The starting design is a 66-residue minibinder that lays four β-strands against its target, a 3-hydroxyacyl-ACP dehydratase from Actinomycetes. Nothing here was measured at the bench: the structures and all effects on binding are computed predictions.

Target sequence: MSETSAGAAELKRRLPHRHPMLLLDRVVQVEPGARLTARKAVTCNEPWYERLADDAAERDHDYPAVLLVESCCQAAGLLATWDAPVPDARGGRVMLFGGISGVRFTGRVRPGDVVEHQVRLTRSFADTVIFEGRSTVGDETVMEIEQLVIAFRPGSGLATATPATADRA

Starting design: MYVVLGKNFVIIVFDVESEDGEPYYLGRLYFEKDGEIKAISKLKKQKTSEDMAEVMLKELEKELNQ

Structure prediction before any mutation:
């Protein structure tokens, strides 16, 4: 199966993330409104390794846990917006990360590994979508996320929502 | 886009256009506390992305101090 549903150019059209925080390389399978699988190849050239000493041990090259989570969240964002991509800079919906719970790490990720994130939509409301996530390297699960919440706000509402209320999460 | 990466956290700041033309920023913060990964987003008016990163750093400090 050599099918790729979206490569780097398409990812940049669908996500606002850019170097060094575009943490997906391709979407390899998508069932719109249901689930999506995306890949991230981890290499020695990750910016996060720049500060490692030249004699750093292999165990110091674990991919940062917070970035593995962000990478999976980017996959969820793609699923959430697959049928209605986030509009360009002229306004539209703003994708807010609303929360995360039940994150478990069951394996390590290091340079040379290709991570696959499998995200599944579990609930959908008018402006909020909730997901489950599971990340693997080969046949081994390395991370699970029980609940990942993405909320959307209209771009036109930013001025009215920010000054008068508590910050959103 | 502006990024601050620490040992146990990452802050990502996006410029956001608003209809009133004022500079808004979306800040995303992922951090580790007590063995768990937590995430916070804020959308605020700031002068620069660096100022928004400072907002998110203060939020991190609050969360770590409880």
């Amino acid at each position: 199966m050599s099918e790729t549903s979206a490569g780097a150019a398409e990812l940049k059209r669908r996500l606002p993330h850019r170097h060094p925080m575009l943490l997906l390389d391709r979407v390899v399978q998508v069932e719109p409104g249901a689930r999506l699988t995306a890949r991230k190849a981890v290499t020695c050239n990750e910016p996060w390794y720049e500060r490692l000493a030249d004699d750093a041990a292999e165990r110091d090259h674990d991919y940062p846990a917070v970035l593995l989570v962000e990478s999976c969240c980017q996959a969820a964002g793609l699923l959430a917006t697959w049928d209605a991509p986030v509009p360009d800079a002229r306004g539209g919906r703003v994708m807010l990360f609303g929360g995360i719970s039940g994150v478990r790490f069951t394996g390590r990720v290091r340079p040379g590994d290709v991570v696959e994130h499998q995200v599944r939509l579990t609930r959908s409301f008018a402006d909020t979508v909730i997901f489950e996530g599971r990340s693997t390297v080969g046949d081994e699960t390395v991370m699970e996320i029980e609940q990942l919440v993405i909320a959307f706000r209209p771009g036109s509402g930013l001025a009215t929502a920010t000054p008068a209320t508590a910050d959103r999460a | 886009m502006y990024v601050v990466l620490g040992k146990n956290f990452v802050i990502i700041v996006f410029d956001v256009e608003s209809e009133d033309g004022e500079p808004y920023y979306l800040g995303r913060l992922y951090f580790e506390k007590d063995g768990e990964i937590k995430a916070i987003s804020k959308l605020k008016k700031q002068k620069t992305s660096e100022d928004m990163a400072e907002v998110m750093l203060k939020e991190l400090e609050k969360e770590l101090n409880q």

The binder's first two strands cover the target's Met21, Trp48, Val66 and Leu67 with hydrophobic side chains. The third and fourth lie over the target strand bearing Leu96 and Phe97 and extend to its Val69, Val103 and Phe105. Each round makes one change to the template, the best design so far.

Round 1 puts leucine in place of Arg28, on the binder's third strand, where arginine rests on the target's Phe97 and hydrogen-bonds to the backbone of its Met95. The variant scores about level with the template, which stays. Leucine finds no lasting contact and the binder shifts, suggesting that the arginine's contacts bring little net benefit.

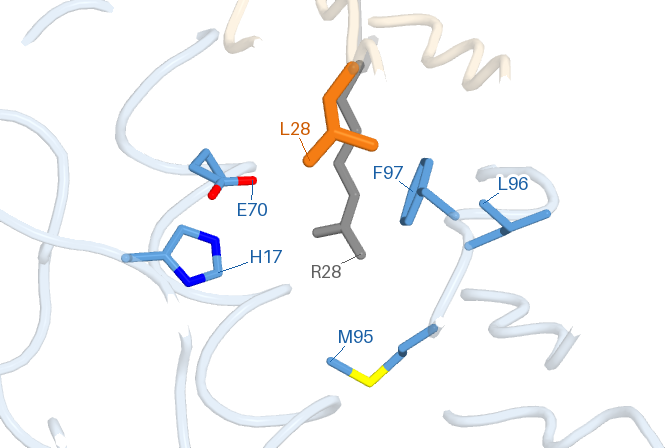
Leucine (orange) in place of Arg28 (gray), with the target's His17, Glu70, Met95, Leu96 and Phe97 in blue. Only one of the repeated predictions is pictured each time, with dashes for its possible hydrogen bonds; the text follows the consensus of the predictions, so the two can differ.

Round 2 tries isoleucine in place of Ala39, a fourth-strand residue touching the target's Phe97. It comes out ahead in the prediction and becomes the template. Isoleucine reaches the target's Ile100 as well as Phe97, probably filling hydrophobic space that a methyl group leaves open. As the binder resettles, its Glu17 gains a backbone hydrogen bond to the target's Gly157, while its Leu43 leaves the target's Leu158.

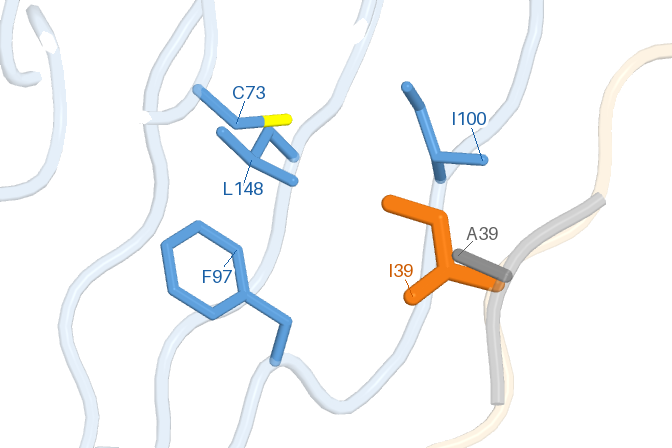
Isoleucine in place of Ala39, with the target's Cys73, Phe97, Ile100 and Leu148.

Round 3 has glutamine in place of Glu19, a binder loop residue whose backbone hydrogen-bonds to that of the target's Ser156. The prediction is essentially unchanged, and glutamate stays. Glutamine still lies against Ser156 in a shifted pose, so the negative charge seems dispensable.

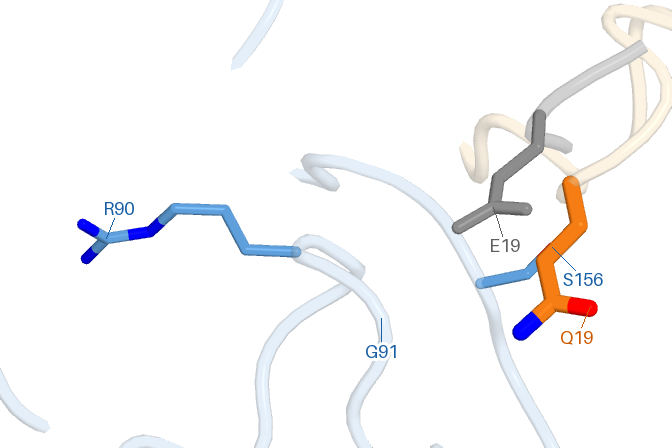
Glutamine in place of Glu19, with the target's Arg90, Gly91 and Ser156.

In round 4, leucine stands in place of Ile37, which sits on the fourth strand among the target's Val69, Val103 and Phe105. This scores far below the template and is dropped. Leucine keeps Val69 but trades the other two for the target's Val66 and Ile100, and the binder moves, losing its bond to the target's Gly157. The two side chains are the same size, so the position of the branch probably decides the fit.

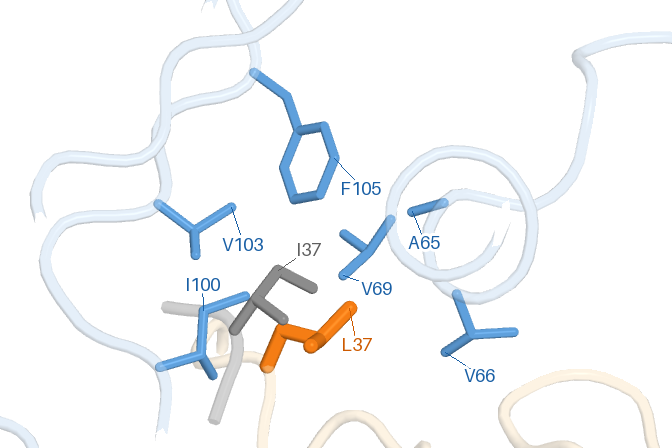
Leucine in place of Ile37, with the target's Val66, Val69, Ile100, Val103 and Phe105.

Round 5 sets isoleucine in place of Arg28, the partner of the target's Met95 and Phe97. The result is a near tie, leaving the template as it is. Isoleucine touches Phe97 without the hydrogen bond, and the binder's Tyr30 loses contact with the target's Val66. Again the bond to Met95 looks expendable.

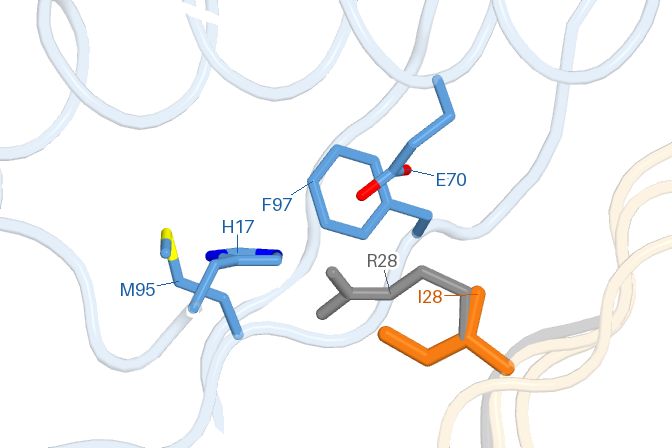
Isoleucine in place of Arg28, with the target's His17, Glu70, Met95 and Phe97.

Round 6 brings tyrosine in place of Leu26, a third-strand residue lying against the target's Val94 and Leu96. The variant comes out far behind in the prediction, and leucine is kept. The binder can no longer be placed reliably, so there are no new contacts to read. A long ring with a polar tip may simply not fit against this target strand.

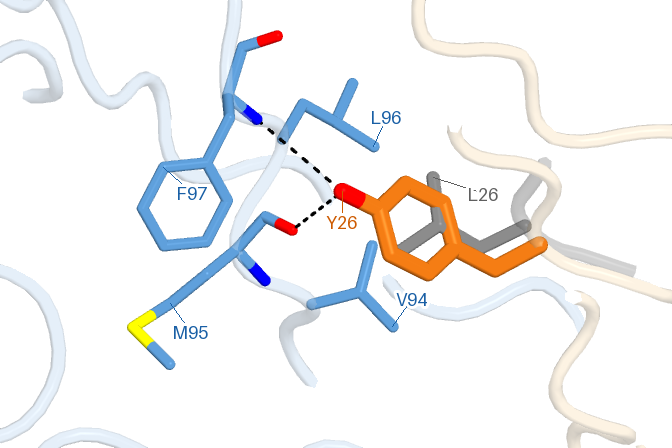
Tyrosine in place of Leu26, with the target's Val94, Met95, Leu96 and Phe97.

Round 7 puts methionine in place of Asn8, which lies in the loop between the binder's first two strands and only grazes the target's Val66. It scores far below the template and is discarded. The modelled complex becomes uncertain, which so faint a contact cannot explain. Asparagine often suits tight turns, so it may be supporting the binder's own fold.

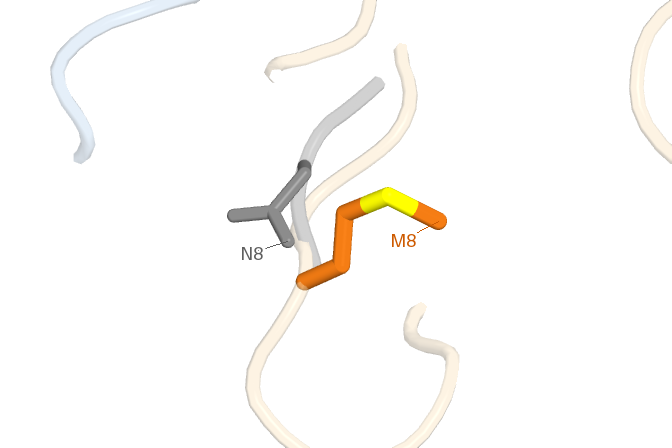
Methionine in place of Asn8, with no target residue near enough to be drawn.

Round 8 tests lysine in place of Arg28, keeping a positive charge where arginine meets the target's Met95 backbone and Phe97. Lysine comes out behind in the prediction and is not adopted. It touches Phe97 but makes no bond to Met95, and the shifted binder gives up contacts with the target's Cys73, Val94 and Gly157. Since leucine and isoleucine lose that bond without penalty, the cost may lie in burying a charge with no partner.

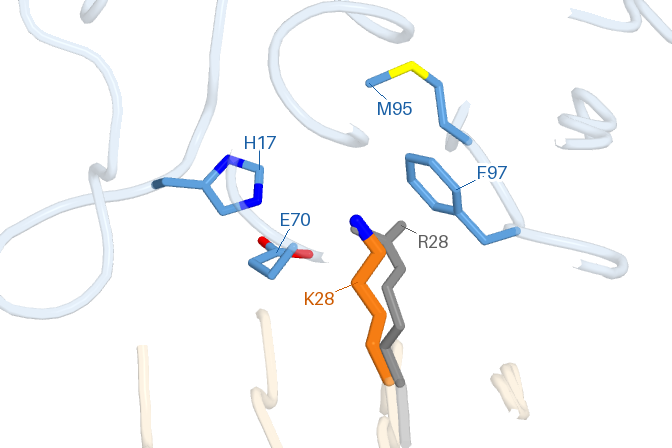
Lysine in place of Arg28, with the target's His17, Glu70, Met95 and Phe97.

Round 9 has methionine in place of Phe14, whose ring reaches from the second strand to the target's Pro16 and His17. The variant scores below the template, so phenylalanine remains. Methionine only brushes that pair, and the binder moves, gaining contact with the target's Leu158 while losing contacts at its Val94 and Gly157. A flat ring probably suits proline and histidine better than a flexible chain does.

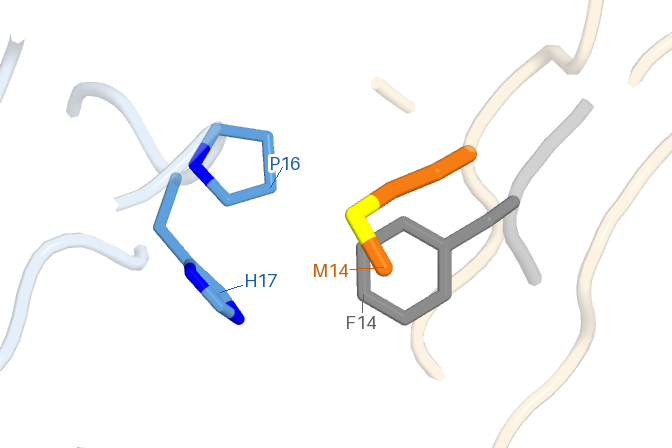
Methionine in place of Phe14, with the target's Pro16 and His17.

Round 10 tries asparagine in place of Arg28, again at the contact with the target's Met95 and Phe97. It comes out far ahead in the prediction and joins Ile39 in the template. Asparagine stays on Phe97, while the binder's Ser41 and Leu43 gain packing against the target's Phe97 and Val94, respectively. A short, neutral, polar side chain may let the fourth strand settle closer while suiting the polar target backbone nearby.

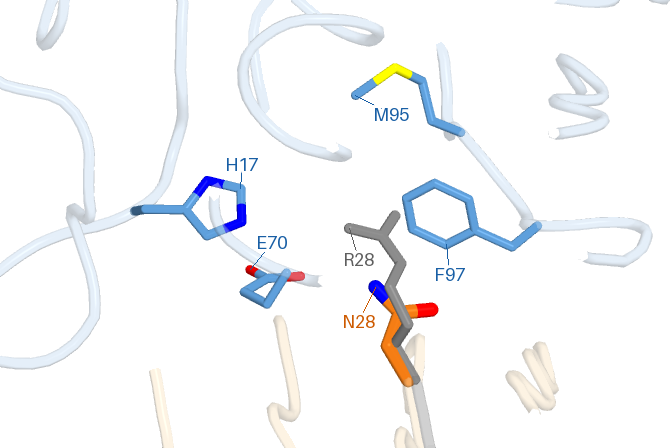
Asparagine in place of Arg28, with the target's His17, Glu70, Met95 and Phe97.

In round 11, aspartate goes in place of Glu17, a binder loop residue that now just skims the target's Arg90 and Gly155. The two designs score about alike, and the template holds. Aspartate rests against the target's Gly157, a contact that appears to add little.

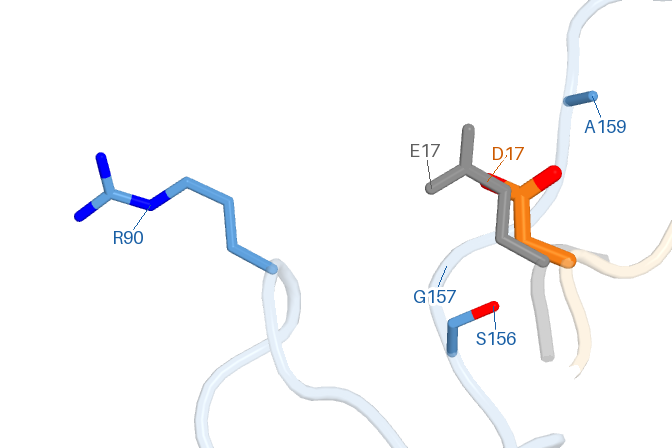
Aspartate in place of Glu17, with the target's Arg90, Ser156, Gly157 and Ala159.

Round 12 sets serine in place of Asp15, a second-strand residue with no consistent contact on the target. The prediction hardly moves, and aspartate stays. Serine finds no partner either, as expected for a position that likely faces away from the interface.

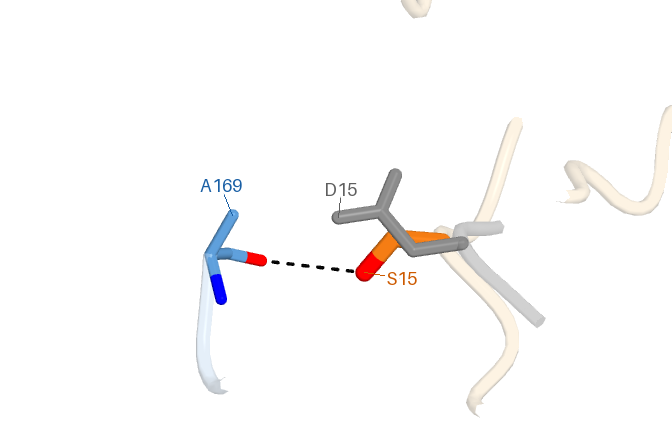
Serine in place of Asp15, with the target's Ala169.

Round 13 puts valine in place of Asn28, which lies against the target's Phe97. Valine scores below the template and is set aside. It makes no stable contact, and the packing gained by the binder's Ser41 and Leu43 disappears, although its Val16 picks up the target's Ala89. Small size alone therefore seems insufficient, and asparagine's shape or polarity probably matters too.

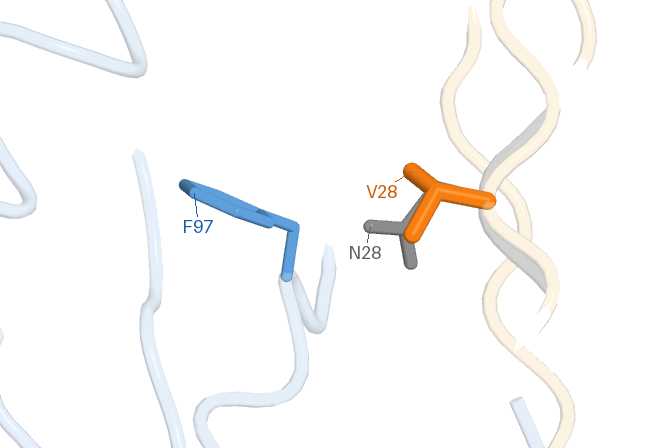
Valine in place of Asn28, with the target's Phe97.

Round 14 brings arginine in place of Ile12, a second-strand residue in contact with the target's Met21 and Glu70. This comes out far behind in the prediction, and isoleucine is retained. No dependable arrangement of the two proteins emerges. Although Glu70 offers an opposite charge, the site is probably too enclosed for a long, charged side chain.

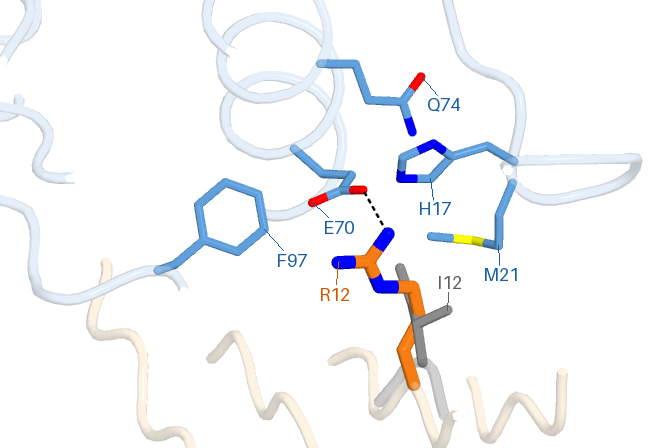
Arginine in place of Ile12, with the target's His17, Met21, Glu70, Gln74 and Phe97.

Round 15 tests isoleucine in place of Tyr30, a third-strand residue that lies on the target's helical Val69, Glu70 and Cys73 and hydrogen-bonds to Glu70. The variant scores above the template and replaces it. Isoleucine gives up that bond and Cys73, keeps its hold on Val69 and Glu70, and adds the target's Val66. Elsewhere, the binder's Ile39 gains the target's Gly99, and its Val10 loses the target's Met21. A compact hydrophobic fit against the helix appears to outweigh the hydrogen bond.

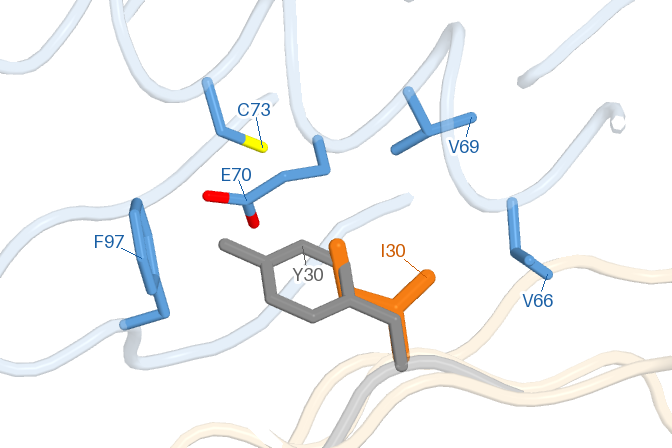
Isoleucine in place of Tyr30, with the target's Val66, Val69, Glu70, Cys73 and Phe97.

Round 16 has tyrosine in place of Lys45, a fourth-strand residue without a regular partner on the target. It comes out about even in the prediction and is not carried forward. The ring only grazes Asp167 near the target's C-terminus, probably too little contact to matter.

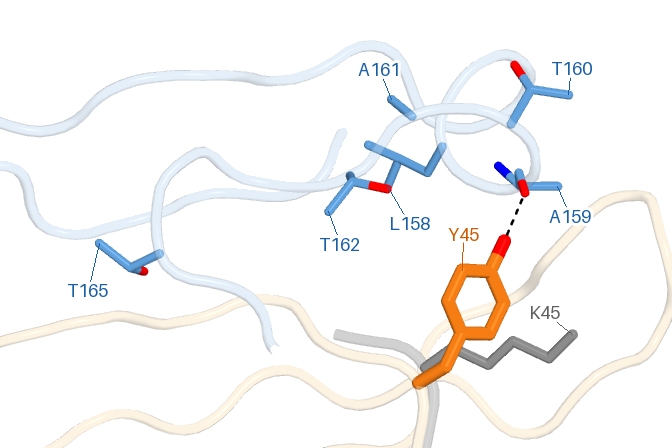
Tyrosine in place of Lys45, with the target's Leu158 through Thr162 and Thr165.

Round 17 tries phenylalanine in place of Leu5, which reaches from the first strand to the target's Trp48 and Leu67. It scores on a par with the template, so leucine stays. The ring keeps both contacts and adds the target's Pro64, suggesting a patch that tolerates extra hydrophobic bulk without rewarding it.

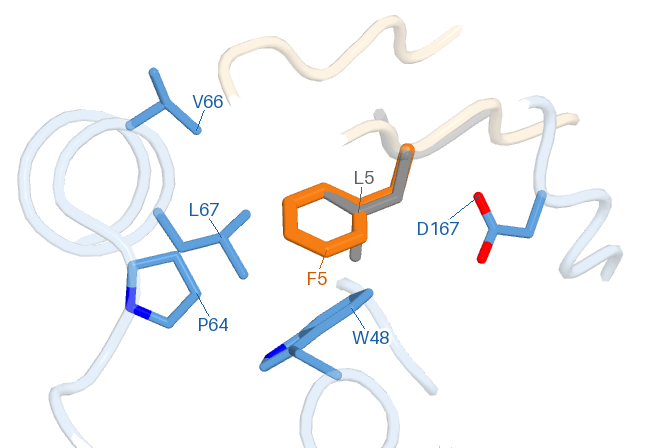
Phenylalanine in place of Leu5, with the target's Trp48, Pro64, Val66 and Leu67.

The best design overall is that of round 15, which carries asparagine in place of Arg28, isoleucine in place of Tyr30 and isoleucine in place of Ala39. It comes out far ahead of the start in the prediction, and its interface is modelled with confidence.

Final design: MYVVLGKNFVIIVFDVESEDGEPYYLGNLIFEKDGEIKIISKLKKQKTSEDMAEVMLKELEKELNQ

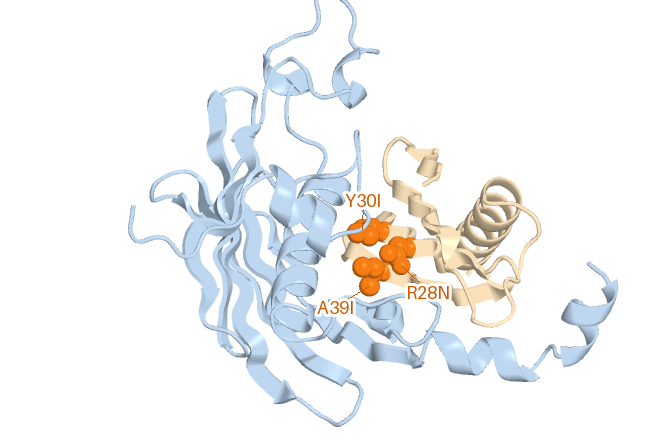
The whole final complex, with the target in pale blue, the binder in pale orange and the side chains that differ from the start as orange spheres.

On this target, the predictions favor a closely fitted, mostly hydrophobic sheet. Isoleucines at binder positions 30, 37 and 39 cover the target's helix at Val66 and Val69 and its strand residues Phe97, Ile100, Val103 and Phe105. At position 28, next to the target's Phe97, the short, neutral amide of asparagine does best, ahead of the charged and aliphatic alternatives tried. The predictions also favor keeping the binder's aliphatic Ile12 and Leu26 on the target's Met21 and Leu96, an aromatic ring at position 14 against the target's Pro16 and His17, and the binder's Asn8 in its loop.

The changes they disfavor are arginine at binder position 12, tyrosine at 26, lysine or valine at 28, methionine at 8 or 14, and even the conservative leucine at 37. Positions 5, 15, 17, 19 and 45 each accept the one substitution tried, with no predicted gain in binding.